# Mutating a nanobody against a YozE SAM-like domain

Target, a YozE SAM-like domain-containing protein from Leuconostoc: MIKFGDWLAEFKDVDRPIGDLANDMISENAIDTFNKVTSVDELPSNLTGEVLTVAIQAFEYYLIDTSVQ

Starting binder, a 126-residue nanobody: EVQLQASGGGLVQAGGSLRLSCAASGRTDSILLMAWFRQAPGKEREFVTAIMVDIDYPSYTDSVKGRFTISRDNAKNTVYLEMNSLKPEDTAVYYCATATTLSGGGLYNEENYDYWGQGTQVTVSS

Computed backbone of the complex, before any changes:
Amino acid sequence: MIKFGDWLAEFKDVDRPIGDLANDMISENAIDTFNKVTSVDELPSNLTGEVLTVAIQAFEYYLIDTSVQ
Amino acid sequence: EVQLQASGGGLVQAGGSLRLSCAASGRTDSILLMAWFRQAPGKEREFVTAIMVDIDYPSYTDSVKGRFTISRDNAKNTVYLEMNSLKPEDTAVYYCATATTLSGGGLYNEENYDYWGQGTQVTVSS
């Protein structure tokens, strides 16, 4: 199962807020940190404001995209 | 509340193509997922494809990958399903659906979708 950081990194070229988040994660060498996130509560605590809103939505999309039914 | 109008179904020979449309109206700025499901006679309704609106990201069930393409026209609040290389097993009523919240049930779970169109019949003859 793809981990959240690796999933998020796929959006680095997308011209939307998720792309900005992906590029920030990559430039800060934080893929491994994001790969440990398994719930919204585990998102890095330094995320605030609109960036946090984007990260929560990205994680919710990740969960729904990767859920096997 | 969101209202959905699906159209574009019809009868086509195997190998042929169709384009389905789903026009959304009402509170369309709250839509997070737009999806197509299908139900063949005597079978449960099944997931075909969805687009994650805010990240412009499509997902497809394996049986349609490479043959079907979902797309969206933001100006018209309309989602399209381009169906190519159609097979008799694609015969079904195709339903469009939307979600305005993201719950943890996965793309394939009908319960995640809170608004549904009436469906459009696609028939693929051999």

The site combined helical target residues, including F11, E60, Y61, I64 and D65, with loop residues such as R16 and Q69. The binder's CDR1 touched Y61, CDR2 reached across F11, R16 and Y61, and CDR3 ran from E60 to Q69. Numbering is sequential along each chain, without an antibody scheme.

All structures and binding outcomes here were computed, not measured. Each mutant was built on the baseline, the best design up to that point, and compared with it.

## 1. V53->Q

Binder V53, in CDR2, grazed target R16 and Y61. With V53->Q, predicted binding went down, and the baseline stayed. The mutant could not be placed reliably, so contacts offered no explanation, though a long polar side chain may fit this spot less well than a compact hydrophobic one.

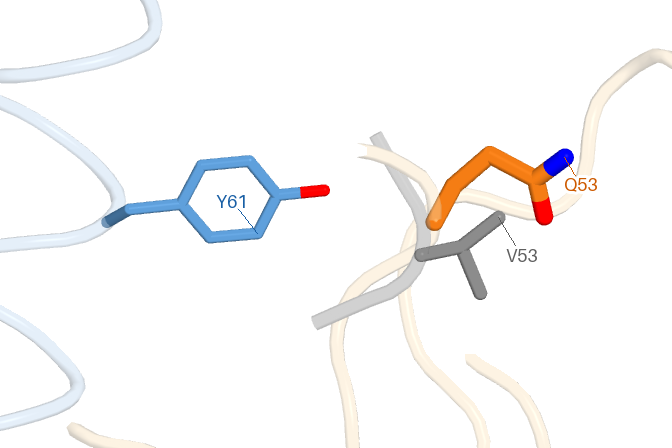
V53->Q near target Y61, with the mutant laid onto the earlier pose (old side chain gray, new orange, target residues blue). Throughout, dashed lines are the polar contacts of just the one model drawn; the text follows the consensus of the predictions, so the two can differ.

## 2. G106->Y

Binder G106, in CDR3, lay lightly against target I64, S67 and Q69. The predicted outcome of G106->Y was a loss, so glycine stayed. The mutant's placement was uncertain. Perhaps the loop needed glycine's flexibility or lacked room for a ring.

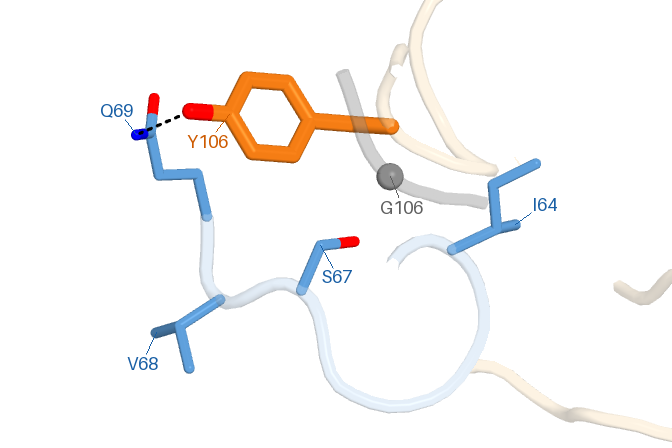
G106->Y with target I64, S67, V68 and Q69.

## 3. L107->K/N112->T

In CDR3, binder L107 rested on target I64 and D65 and formed a backbone-to-backbone hydrogen bond with I64, while N112 brushed I64. Binding rose, per the model, and this mutant became the baseline.

K107 formed a salt bridge with target D65, and its backbone hydrogen-bonded to S67. T112 made no lasting contact, while binder M52 and L102 gained packing on I64. Pairing a positive charge with D65 was the likeliest cause, although neither mutation was tested alone.

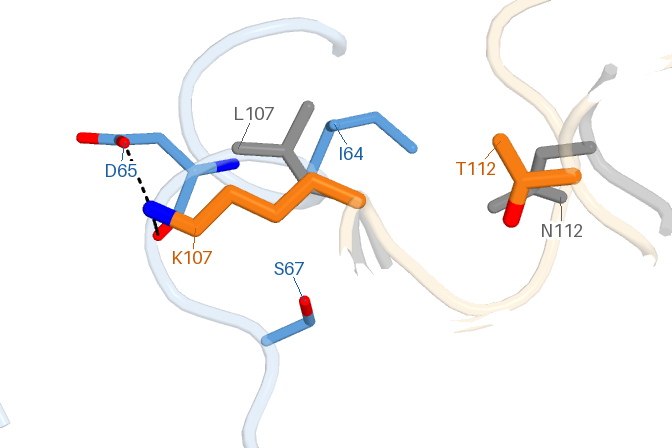
L107->K/N112->T with target I64, D65 and S67.

## 4. A99->I

Binder A99, in CDR3, had no consistent contact with the target. The model suggested that A99->I left affinity higher than before, and it was carried forward.

The longer side chain reached target I64, plausibly burying hydrophobic surface that alanine could not. Binder L32 also met I64, and the backbones of G104 and G106 hydrogen-bonded to target S67 and Q69, respectively, though some packing elsewhere was lost.

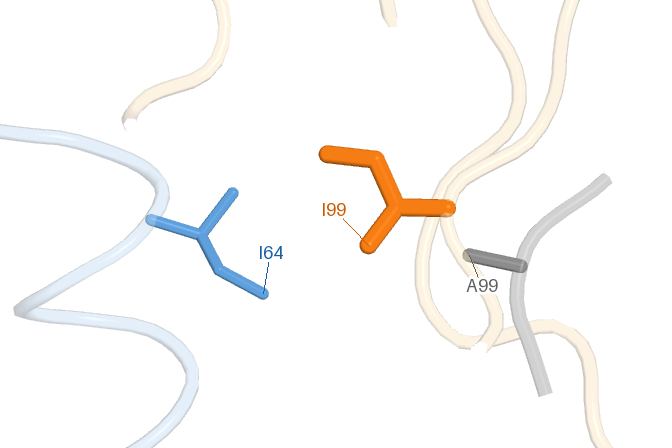
A99->I with target I64.

## 5. M52->L/N109->L

Binder M52, in CDR2, lay against target Y61 and D65. N109, in CDR3, touched target Q69 and hydrogen-bonded to its backbone. The modelled interface was about as stable as before, and the baseline was retained.

L52 kept methionine's partners and added target I64. L109 still touched Q69, but its side chain could not hydrogen-bond. Gains and losses may have cancelled.

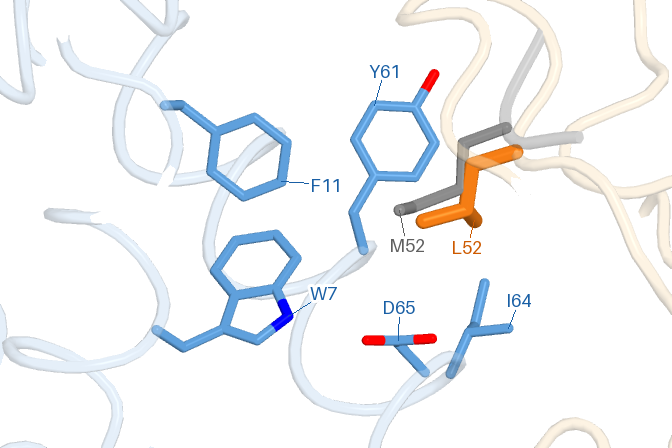
M52->L with target W7, F11, Y61, I64 and D65.

## 6. D54->L/I99->P/K107->D

Binder D54, in CDR2, touched target Y61 and bonded to it through its backbone. I99 leaned on target I64, and K107 held both a backbone bond to I64 and the D65 salt bridge. Under these mutations, predicted affinity moved sharply downward, and they were discarded.

No dependable pose emerged. Aspartate at 107 could repel target D65, and proline could distort CDR3, but the three effects could not be separated.

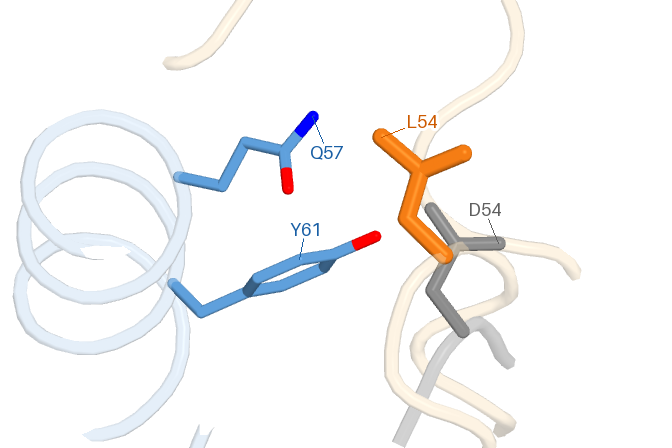
D54->L with target Q57 and Y61.

## 7. M52->F/S59->H/T112->Y

Binder M52 contacted target Y61 and D65, S59 in CDR2 skimmed D65, and T112 skimmed Q69. With these mutations, computed binding went down, leaving the baseline unchanged.

F52 added target I64, H59 hydrogen-bonded to D65, and Y112 settled against Q69. However, backbone bonds from binder L32 and D54 to Y61, and from K107 to I64, disappeared. The bulkier side chains may have gained contacts by nudging the loops out of register.

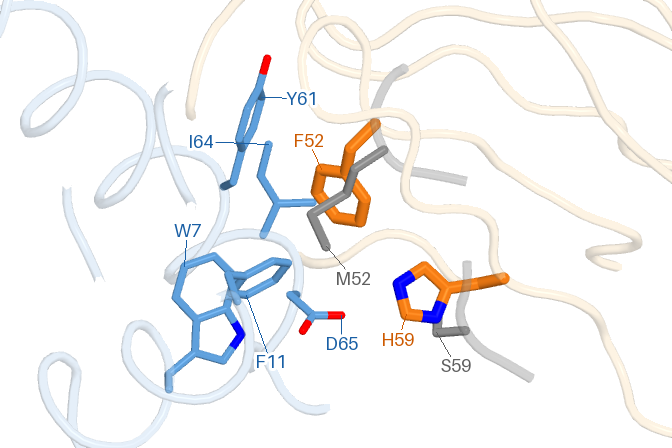
M52->F/S59->H with target W7, F11, Y61, I64 and D65.

## 8. D54->G/G106->L

Binder D54 sat against target Y61, bonded through its backbone, and G106 shared a backbone hydrogen bond with target Q69. The predicted outcome was a large loss, and neither mutation was kept.

The complex was too uncertain to interpret. Glycine may have loosened CDR2, while leucine may have constrained CDR3.

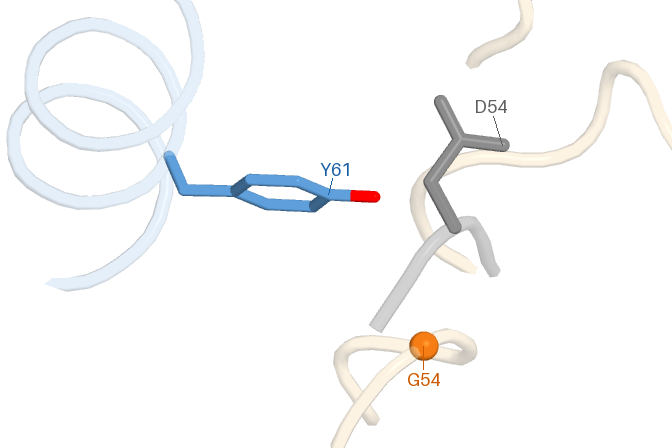
D54->G with target Y61.

## 9. Y57->M/G104->A

Binder Y57, in CDR2, rested on target F11, and the backbone of G104 hydrogen-bonded to target S67. Binding dropped steeply, per the model, so the baseline stood.

The model found no convincing arrangement. Methionine may have given up the ring contact without supplying a replacement, or even a methyl group at 104 may have disturbed the glycine-rich turn.

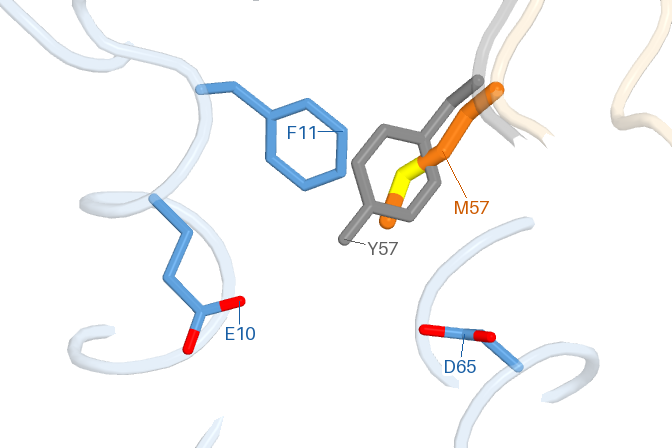
Y57->M with target E10, F11 and D65.

## 10. L33->I/L102->V/E111->A

Binder L33, in CDR1, now only grazed target I64. In CDR3, L102 lay on target E60 and I64, and E111 had no regular partner. The model suggested higher affinity than before, making this the new baseline.

I33 packed against target Y61 and I64, V102 retained only E60, and A111 remained out of contact. Better packing at 33, or less negative charge near an acidic target, could explain the gain.

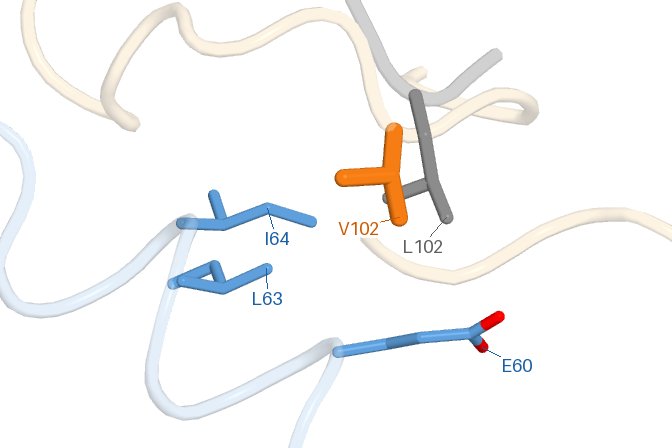
L102->V with target E60, L63 and I64.

## 11. I55->T/Y57->H/N109->E

In CDR2, binder I55 touched target F11, I18 and Y61, and Y57 touched F11. N109 hydrogen-bonded to the backbone of target Q69. The modelled interface became far less stable, and the mutant was dropped.

T55 lost Y61, although H57 kept F11. E109 disengaged, and binder G106 lost its bonds to target S67 and Q69. Glutamate cannot donate a hydrogen bond as asparagine does, and Q69 ends the target chain shown, so its terminal carboxylate may have added repulsion.

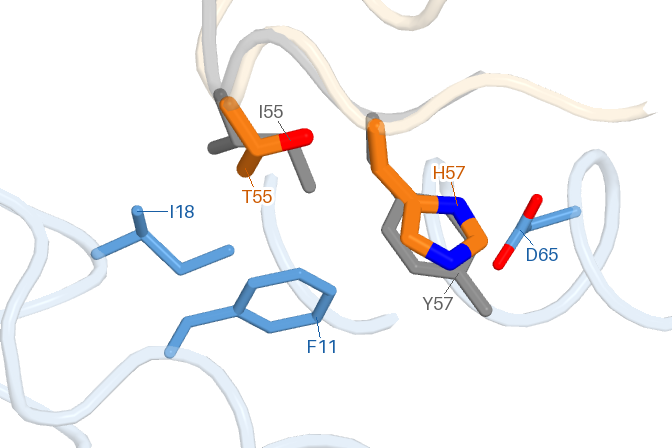
I55->T/Y57->H with target F11, I18 and D65, the old binder laid onto the new pose.

## 12. D56->G/Y57->R/V102->L

Binder D56, in CDR2, brushed target R16, Y57 lay on F11, and V102 on E60. Under these mutations, predicted affinity moved upward, and all three entered the baseline.

The pose shifted. R57 formed salt bridges with target E10 and D65, the restored L102 spanned Q57, E60 and Y61, and G56 had no stable contact. Binder D54 left target Q57 and now paired with R16, while binder M52 reached W7. Arginine's fit between two carboxylates was a plausible driver, though it was not isolated.

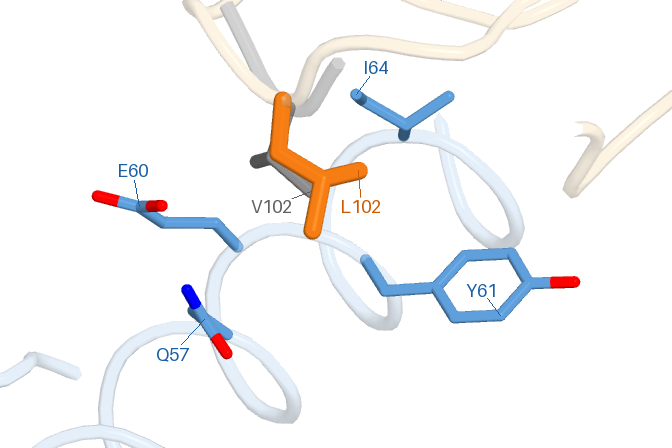
V102->L with target Q57, E60, Y61 and I64, the old binder laid onto the new pose.

## 13. D54->W/G104->I/G105->L

Binder D54 touched target V14 and formed a salt bridge with R16. In CDR3, G104 skimmed target I64, and G105 skimmed L63 and I64. Computed binding went far down, and the baseline was kept.

W54 spread over target F11, V14, R16, I18 and Y61 but gave up the salt bridge. I104 and L105 found no partners, and CDR1 lost contacts with Y61. The extra hydrophobic surface apparently could not make up for the lost charge pair and a stiffer loop.

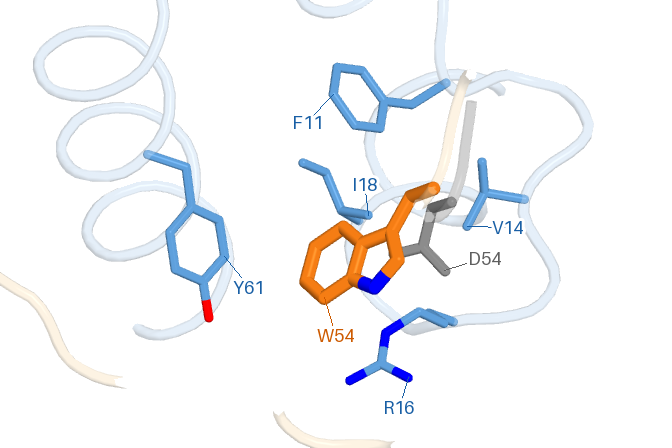
D54->W with target F11, V14, R16, I18 and Y61.

## 14. D29->W/L32->P/Y108->I

In CDR1, the backbones of binder D29 and L32 hydrogen-bonded to target R16 and Y61, respectively. Y108, in CDR3, covered target S67, V68 and Q69. The predicted outcome was a heavy loss, and nothing was carried forward.

W29 lost contact, and P32 still touched Y61 but lost the bond, possibly because proline lacks a backbone NH. I108 met target I64 instead of the tail, and binder K107 lost its bond to S67. Both loops were probably less well anchored.

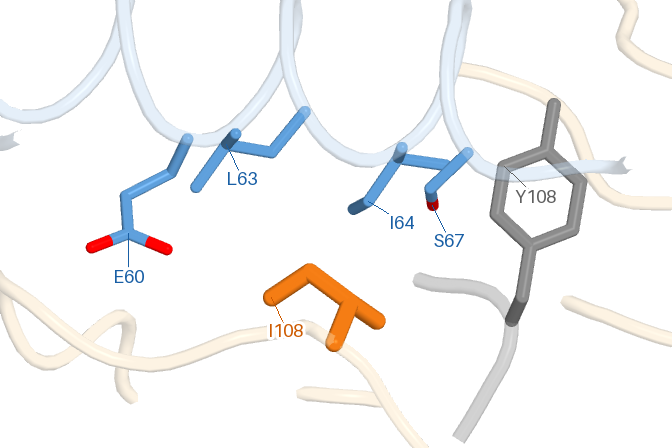
Y108->I with target E60, L63, I64 and S67, the old binder laid onto the new pose.

## 15. I33->A/I55->Y

Binder I33 leaned on target Y61, and I55 on E10 and F11. Binding fell sharply, per the model, and both isoleucines stayed.

A33 only grazed target I64, Y55 lay on F11 and V14, and binder M52 lost target W7 and F11. Alanine was probably too short to reach Y61, and tyrosine may have displaced CDR2.

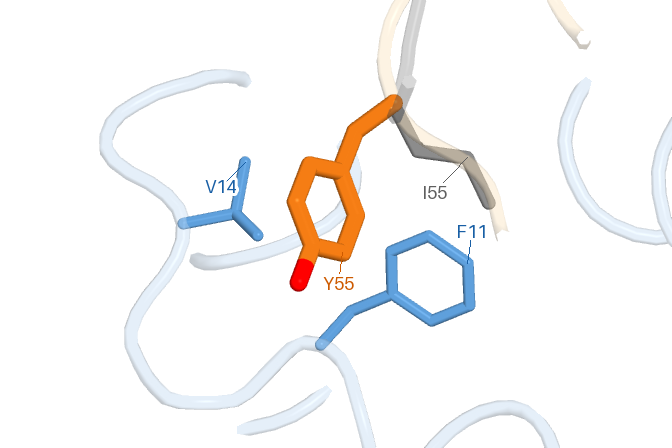
I55->Y with target F11 and V14, the old binder laid onto the new pose.

## 16. G106->L

Binder G106 made glancing contact with target I64 and S67. The model suggested that G106->L left affinity far lower than before, and the baseline held.

L106 merely brushed S67, while neighbouring K107 lost its backbone bond to target I64 and its packing on D65. Together with mutants 2 and 8, this suggested that glycine lets CDR3 adopt the shape that positions K107.

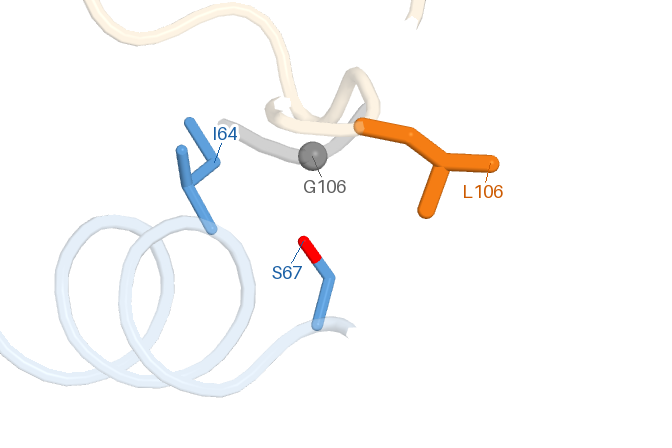
G106->L with target I64 and S67.

## What this target wants from a binder

The best design was mutant 12, with a confidently modelled interface and far better predicted binding than the start. It carried L33->I/D56->G/Y57->R/A99->I/L107->K/E111->A/N112->T.

Final binder: EVQLQASGGGLVQAGGSLRLSCAASGRTDSILIMAWFRQAPGKEREFVTAIMVDIGRPSYTDSVKGRFTISRDNAKNTVYLEMNSLKPEDTAVYYCATITTLSGGGKYNEATYDYWGQGTQVTVSS

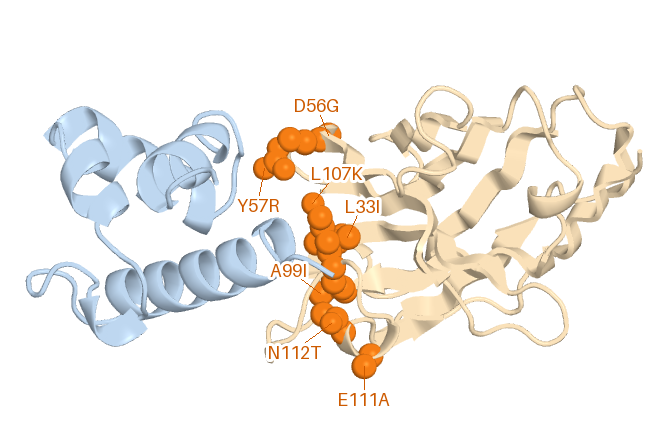
The final complex, with the target pale blue, the binder pale orange and side chains that differ from the start as orange spheres.

The predictions favored hydrophobic packing around target Y61, supplied by binder L32, I33, M52 and L102, with M52 and I55 covering target F11 and Y108 lying along the tail. Isoleucine at binder position 99 helped on its own, although its I64 contact did not persist in the final pose.

They also favored complementary charges: binder R57 facing target E10 and D65, K107 facing D65, and D54 facing R16. These assignments were inferences, since each position was only ever mutated alongside others.

The clearest things to avoid were large side chains at binder G106 and glutamine at V53. Combined mutants also argued against replacing D54 or the glycines at 104 and 105, introducing acids at 107 or 109, and putting proline in the contact loops. Added bulk was generally disfavored when it came at the cost of backbone hydrogen bonds to target Y61 and I64.